# Substitutions in a minibinder against a hemerythrin-like protein

The target is a hemerythrin-like domain-containing protein from Magnetospirillum.

Target sequence: MDGLNVGVAALDEAHRDMFYLMGDLSEAVHAKSVRAALAMARDFVAKVEGHFDVEGEMMTRLGFPGAAVHQAKHAATRDKVIDLERALSDENLGLASSILGELESVYFRELLNEDMILANYSSAQAS

Starting binder sequence: VIDFANPTREEIQEIVDDPDLFEEFLEFMRERGSPELHEYLRLYEEWREENRNNPLMRQRRMQVLEFLVRLFRREERRAARQ

This is the structural model for those sequences.
Amino acid sequence: MDGLNVGVAALDEAHRDMFYLMGDLSEAVHAKSVRAALAMARDFVAKVEGHFDVEGEMMTRLGFPGAAVHQAKHAATRDKVIDLERALSDENLGLASSILGELESVYFRELLNEDMILANYSSAQAS
Amino acid sequence: VIDFANPTREEIQEIVDDPDLFEEFLEFMRERGSPELHEYLRLYEEWREENRNNPLMRQRRMQVLEFLVRLFRREERRAARQ
């Protein structure tokens, strides 16, 4: 009965976890704690991939008509997260900081536009 | 009296649930926030106009509030650093 709503709640919880980890990662980069930042970045990659898998399954289950556009944005975000890990592996803190800023902007826009569109579609289907 | 720069979790819920208090929070961020924070405010306000009757509005207000507070506090911490 509430399986679709449980999916939306799981998406919101994942977004909050990624938001806080992204913030911690930003502080580690600002403090020049390269080893800590790299470990956090690897954790962030795993969380982002897990989140995208959950969203993908939800879009398939719902027949979400915007799935292709949403998945393209996922691919772009995935590329930035990979670049972040590479920048930290190269100890390029300036680049890492810039990529993190871009990811923060993506997070905020996705919070408002992409995930809200999916949540609205999910609510309409449940009526 | 709520400190909009550092609200408790309970105060966040009060701000989100009271439309007048939420507008006071937004005014605080307009007055005190950085240009970067103002850009996020602009994005939220545009979204709000398109989503006035969205059933998830309360949840999004809470998430946006948490984002803006964290950004504001981060900027204060970094300005206070030597």
């Amino acid at each position: 009965m509430d399986g679709l709503n449980v999916g939306v709640a799981a998406l919101d919880e994942a977004h909050r976890d990624m938001f806080y980890l992204m913030g911690d990662l930003s502080e580690a980069v600002h403090a020049k704690s390269v080893r800590a930042a790299l470990a956090m970045a690897r954790d962030f990659v795993a969380k982002v991939e897990g989140h995208f898998d959950v969203e993908g399954e939800m879009m398939t289950r719902l027949g979400f008509p915007g799935a292709a556009v949403h998945q393209a944005k996922h691919a772009a975000t995935r590329d930035k997260v990979i670049d972040l890990e590479r920048a930290l592996s190269d100890e390029n803190l300036g680049l890492a900081s810039s990529i993190l800023g871009e990811l923060e902007s993506v997070y905020f826009r996705e919070l408002l536009n992409e995930d809200m569109i999916l949540a609205n579609y999910s609510s309409a289907q449940a009526s | 009296v709520i400190d909009f720069a550092n609200p408790t979790r309970e105060e966040i819920q009060e701000i989100v649930d009271d439309p007048d208090l939420f507008e006071e929070f937004l005014e605080f961020m307009r007055e005190r926030g950085s240009p970067e924070l103002h850009e996020y405010l602009r994005l939220y306000e545009e979204w709000r106009e398109e989503n006035r009757n969205n059933p998830l509005m309360r949840q999004r207000r809470m998430q946006v509030l948490e984002f803006l507070v964290r950004l504001f506090r981060r900027e204060e911490r970094r300005a206070a650093r030597q």

All structures and binding outcomes here come from computational prediction, and none is measured.

## 1. L56V

Under L56V, predicted affinity for the target holds steady. In binder helix 4, leucine rests against target M116 and A119, whereas the shorter valine meets D115. The exchange appears roughly even, and the starting design remains the current lead.

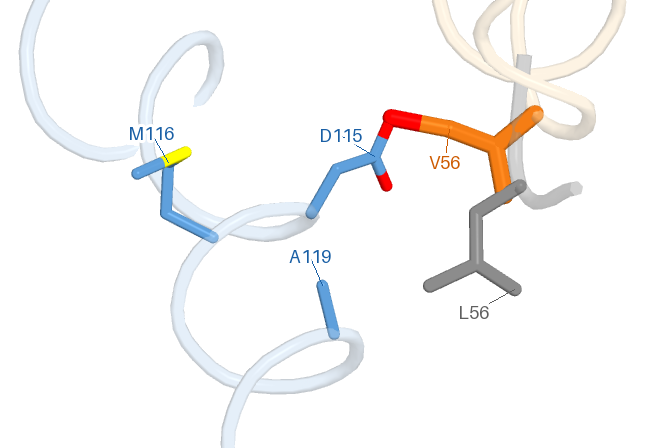
L56V near target D115, M116 and A119, with the old side chain in gray, the new one in orange and target residues in blue. Throughout, dashed lines are the polar contacts of just the one model drawn; a bond that most other predictions lack is treated as absent in the text.

## 2. R78W

R78W, late in binder helix 4, is predicted to favor binding. Arginine hydrogen-bonds to target S26, forms a salt bridge with E27 and contacts H30. Tryptophan lies against all three and hydrogen-bonds to E27, while binder R74 gains contact with target S26. The broad ring probably repays the lost charge pair by covering more surface. This variant becomes the current lead.

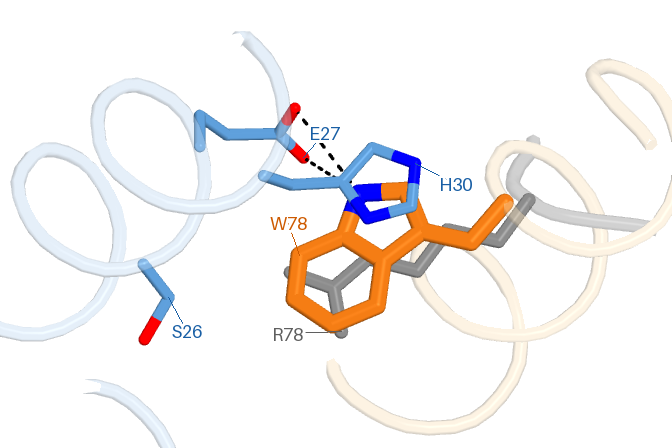
R78W beside target S26, E27 and H30.

## 3. L43N

The predicted affinity conferred by L43N trails that of the current lead. Leucine in binder helix 3 sits against target F108 and R109, which asparagine only grazes. Although binder Y44 gains contact with target F108, a polar amide seems a poor replacement beside this aromatic ring. L43 is kept.

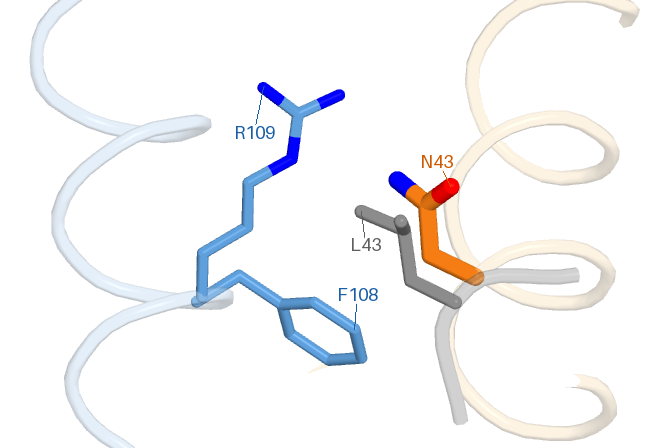
L43N beside target F108 and R109.

## 4. R60Y

Under R60Y, modelled affinity falls sharply. Arginine in binder helix 4 hydrogen-bonds to the backbone of target L111 and lies along L111 and M116. Tyrosine retains only the M116 contact, suggesting that the site needs arginine's flexible reach and hydrogen-bonding tip. R60 stays.

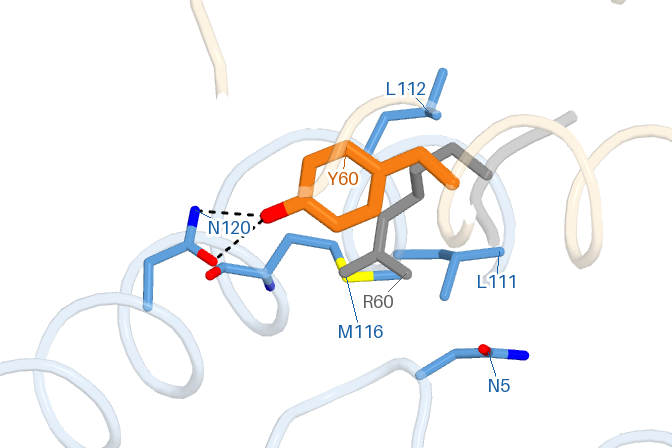
R60Y among target N5, L111, L112, M116 and N120.

## 5. Y44D

Y44D in binder helix 3 is expected to disfavor binding. Tyrosine makes only marginal contact with target F108 and L112, and aspartate just brushes F108. Binder E66 gains a hydrogen bond to target Y20. These small changes explain little, though a charge beside a hydrophobic patch may be costly. Y44 is retained.

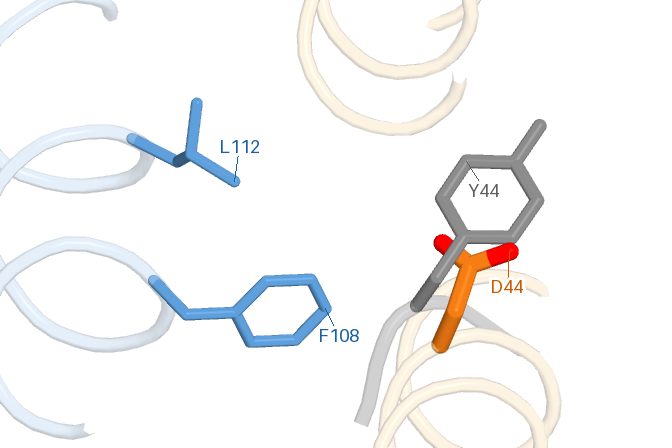
Y44D near target F108 and L112.

## 6. W78N

The computed affinity with W78N is below that of the current lead. Asparagine gives up the ring's contacts with target S26 and E27 and scarcely reaches H30. Nearby, binder R74 loses target S26, and binder R77 loses its salt bridge to target E27. New contacts around target F19 and E104 apparently do not compensate, so W78 stays.

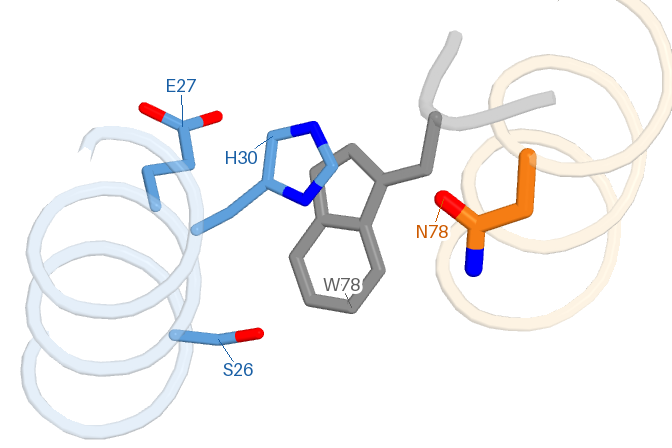
W78N beside target S26, E27 and H30.

## 7. R70Q

Under R70Q, predicted affinity is essentially unchanged. Arginine in binder helix 4 contacts target F19 and Y20, while glutamine keeps only F19. Positive charge therefore appears dispensable here. The current lead is unchanged.

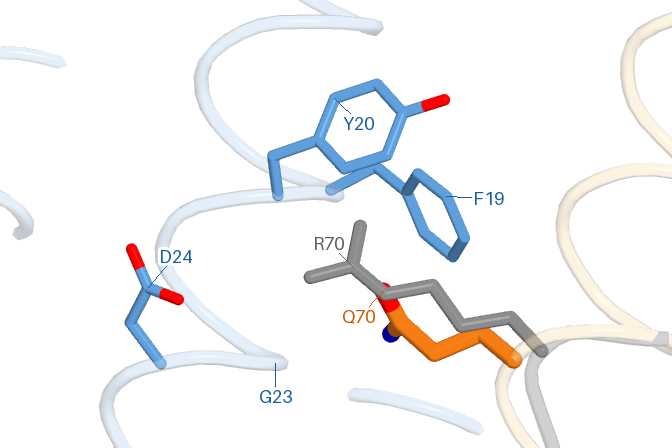
R70Q near target F19, Y20, G23 and D24.

## 8. W47S

W47S in binder helix 3 is predicted to strengthen binding. Serine preserves tryptophan's contact and backbone hydrogen bond with target L112 but no longer reaches M116. Binder Y44, N51 and L56 gain contacts with target L112, M116 and A119, respectively, while others lapse, including the hydrogen bond from binder Q59 to target D12. Removing tryptophan may let its neighbors settle against the target. This variant becomes the current lead.

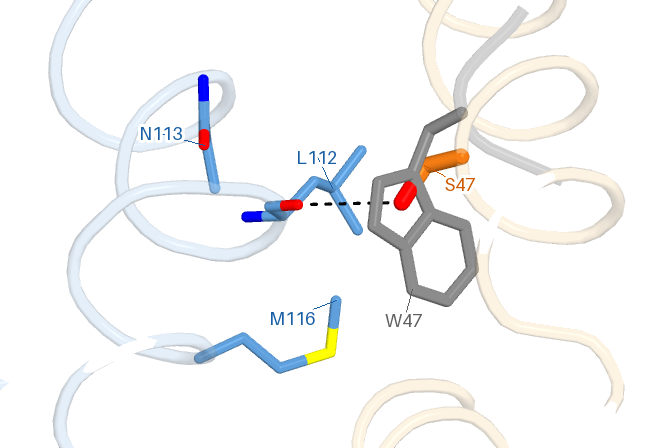
W47S near target L112, N113 and M116.

## 9. E66F

The modelled affinity conferred by E66F falls far short of the current lead's. Glutamate in binder helix 4 contacts target F19 and hydrogen-bonds to Y20. Phenylalanine cannot form that bond and hardly meets F19. Binder F67 and R70 also lose their interactions with target E104, so the cost may extend along the helix. E66 is kept.

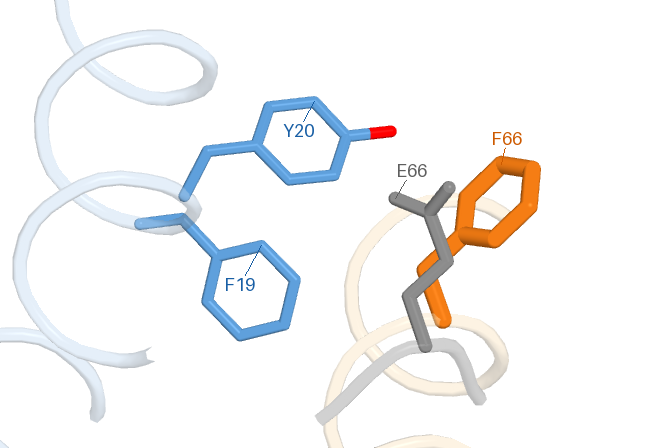
E66F beside target F19 and Y20.

## 10. F67I

Under F67I, computed affinity goes down. Phenylalanine in binder helix 4 spans target F19, E104, Y107 and F108, whereas isoleucine reaches only F19 and F108. Hydrophobicity alone seems insufficient, probably because a flat ring fills this aromatic site better than a branched chain. F67 stays.

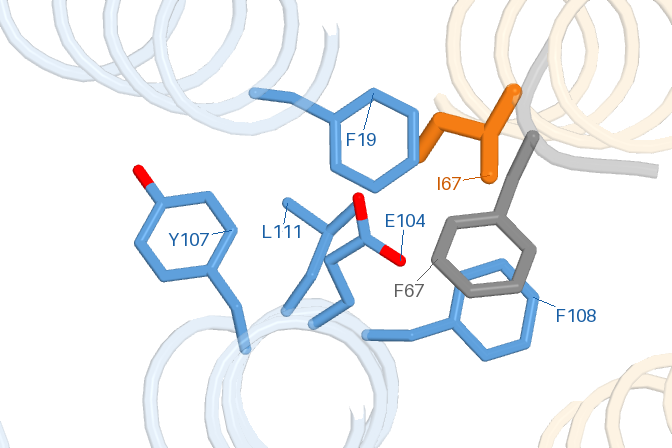
F67I among target F19, E104, Y107, F108 and L111.

## 11. S47F

S47F has a neutral influence on predicted binding. Phenylalanine contacts target L112 and M116 but lacks serine's hydrogen bond to the L112 backbone. Binder Y44 loses target L112, and binder N51 and M57 lose target M116, so the ring seems to replace contacts its neighbors already supply. Bulk alone thus cannot explain the earlier gain from removing tryptophan. S47 is retained.

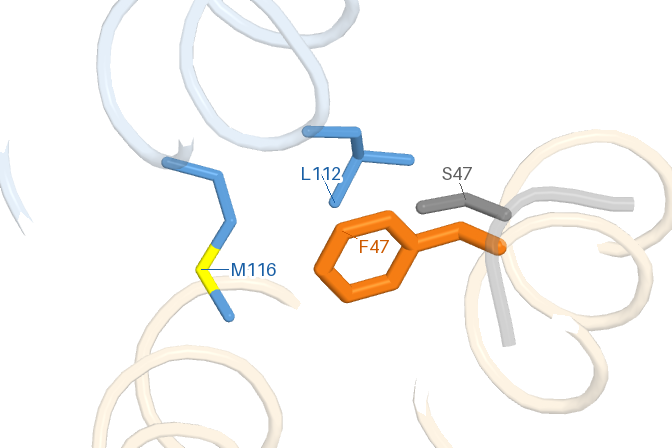
S47F beside target L112 and M116.

## 12. L43F, N54Q and V64M

The expected affinity conferred by L43F, N54Q and V64M together is far below that of the current lead. Binder F43 adds target F108 to leucine's R109 contact. In the binder loop, Q54 keeps the hydrogen bond to target N120 and adds M116, while binder M64, like valine, meets target F108.

Elsewhere, binder Y44 loses target L112, binder S47 loses its hydrogen bond to that residue, and binder L56 loses target A119. Larger side chains may crowd the interface, but no single substitution can be blamed. None is carried forward.

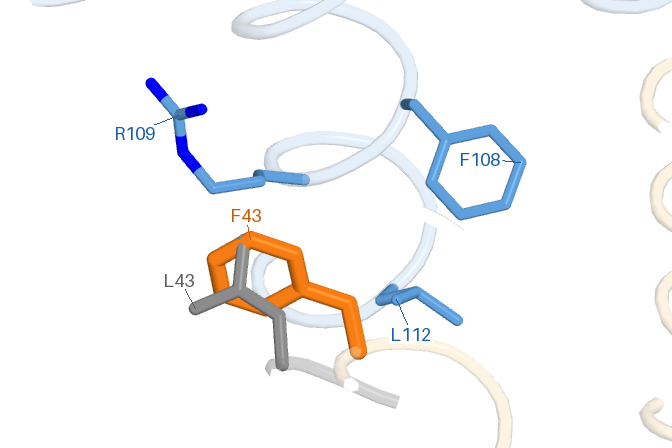
L43F near target F108, R109 and L112.

## 13. R9F

Under R9F, predicted affinity declines. Arginine in binder helix 1 only skims target Y20, and phenylalanine has no persistent target contact. Binder N51 and M57 lose target M116, while binder R70 gains a salt bridge to target D24. The local contacts do not explain the decline. R9 stays.

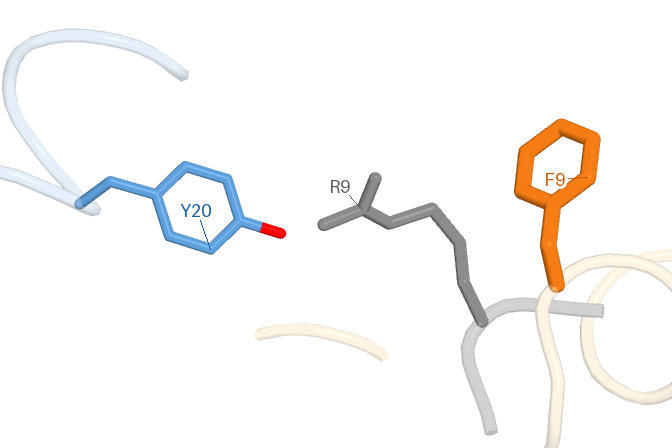
R9F near target Y20.

## 14. E66Y

E66Y is modelled to disfavor binding. Tyrosine retains contact with target F19 but loses the hydrogen bond to Y20, and binder F67 again loses target E104. Both aromatic replacements fare worse than glutamate, suggesting a preference for a flexible acidic side chain. E66 is kept.

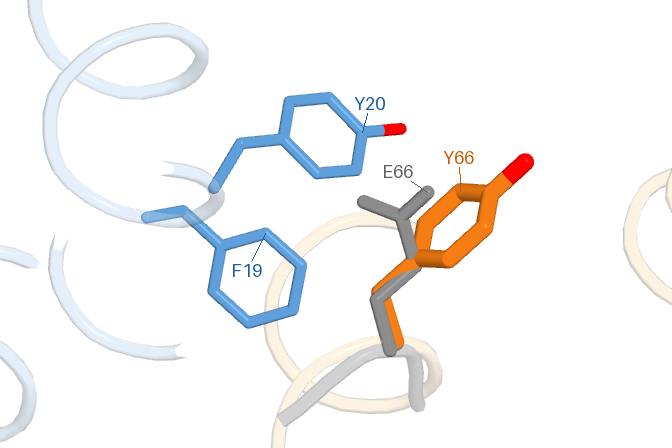
E66Y beside target F19 and Y20.

## 15. N51R, V64F and R74N

The predicted affinity with N51R, V64F and R74N trails the current lead's by a wide margin. In the lead, binder N51 contacts target M116, binder V64 contacts target F108, and binder R74 forms a salt bridge with target E104. The variant yields no reliable binding arrangement, so its contacts cannot be assessed. Crowding and loss of the charge pair are plausible but inseparable causes. All three substitutions are dropped.

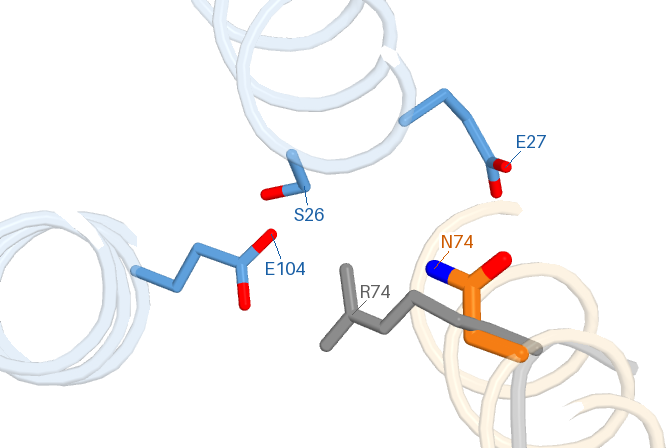
R74N near target S26, E27 and E104, with the variant overlaid on the earlier design's pose.

## 16. A5G, R70V and R81E

Under A5G, R70V and R81E together, computed affinity goes up. Binder position 5 lies in a loop and has no lasting target contact either way. Binder V70 sits against target F19 and Y20, giving up arginine's G23 contact, F19 backbone hydrogen bond and E104 salt bridge. Near the end of binder helix 4, E81 hydrogen-bonds to target H30, which arginine only brushed.

Binder Y40 and W78 gain hydrogen bonds to the target S105 backbone and E27, respectively, while binder E66 loses target F19 and Y20. Nonpolar packing and the new hydrogen bonds may both help, but no substitution is isolated. All three enter the current lead.

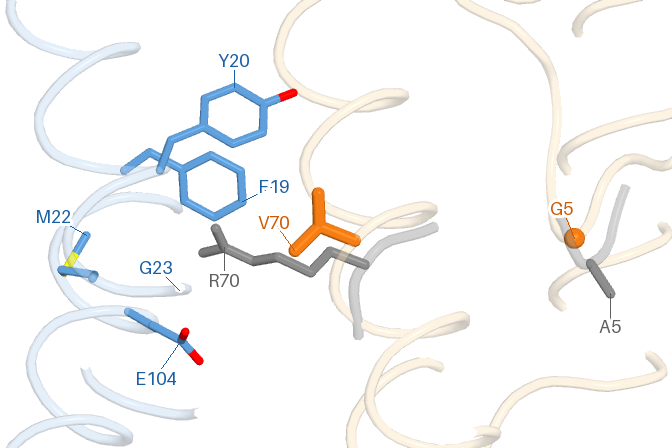
R70V and A5G, shown with target F19, Y20, M22, G23 and E104.

## 17. Y44L, R60K and E66Y

Y44L, R60K and E66Y together are predicted to weaken binding. Binder L44 only grazes target F108 and L112, against which tyrosine packed. Binder K60 keeps the salt bridge to target D12 but loses the L111 backbone hydrogen bond and the L111 and M116 contacts. Binder Y66 trades glutamate's salt bridge with target R16 for contact with F19. These losses echo earlier variants, although their shares are unresolved. The current lead stands.

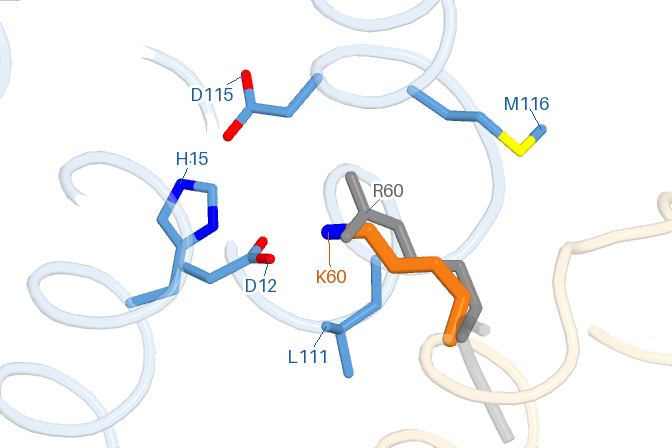
R60K among target D12, H15, L111, D115 and M116.

## Final design

The best design is variant 16, which carries A5G, W47S, R70V, R78W and R81E. Its interface is modelled with confidence, and its predicted binding is far better than that of the starting design.

Final binder sequence: VIDFGNPTREEIQEIVDDPDLFEEFLEFMRERGSPELHEYLRLYEESREENRNNPLMRQRRMQVLEFLVVLFRREERWAAEQ

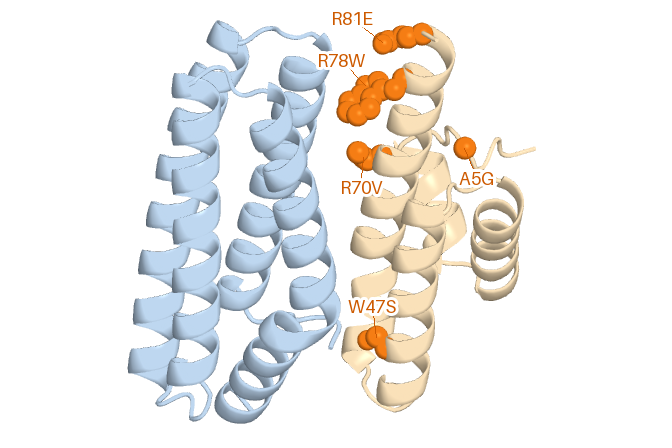
The final complex, with the target in pale blue, the binder in pale orange and side chains that differ from the start as orange spheres.

## What the target wants from a binder

The predictions favor hydrophobic coverage of target F19, Y107, F108 and L112 by binder helices 3 and 4. Binder position 67 is best served by an aromatic ring, 43 by leucine and 44 by tyrosine, with Y40 and V64 also covering target F108. At the edge formed by target S26, E27 and H30, they favor tryptophan at binder position 78.

Around this core, the predictions favor arginine at binder position 60, reaching target D12 and the L111 backbone, and glutamate at 66, facing target R16. Binder R74 and R77 pair with target E104 and E27, and binder E81 bonds to target H30, though none is varied alone. Binder position 56 accepts leucine or valine, 70 needs no charge, and 47 accepts serine or phenylalanine, with serine preferred to tryptophan.

The predictions disfavor small polar or charged replacements at binder positions 43, 44 and 78, isoleucine at 67, and the aromatic residues tried at 9, 60 and 66. Enlarging several side chains around target F108 and M116 at once also appears risky.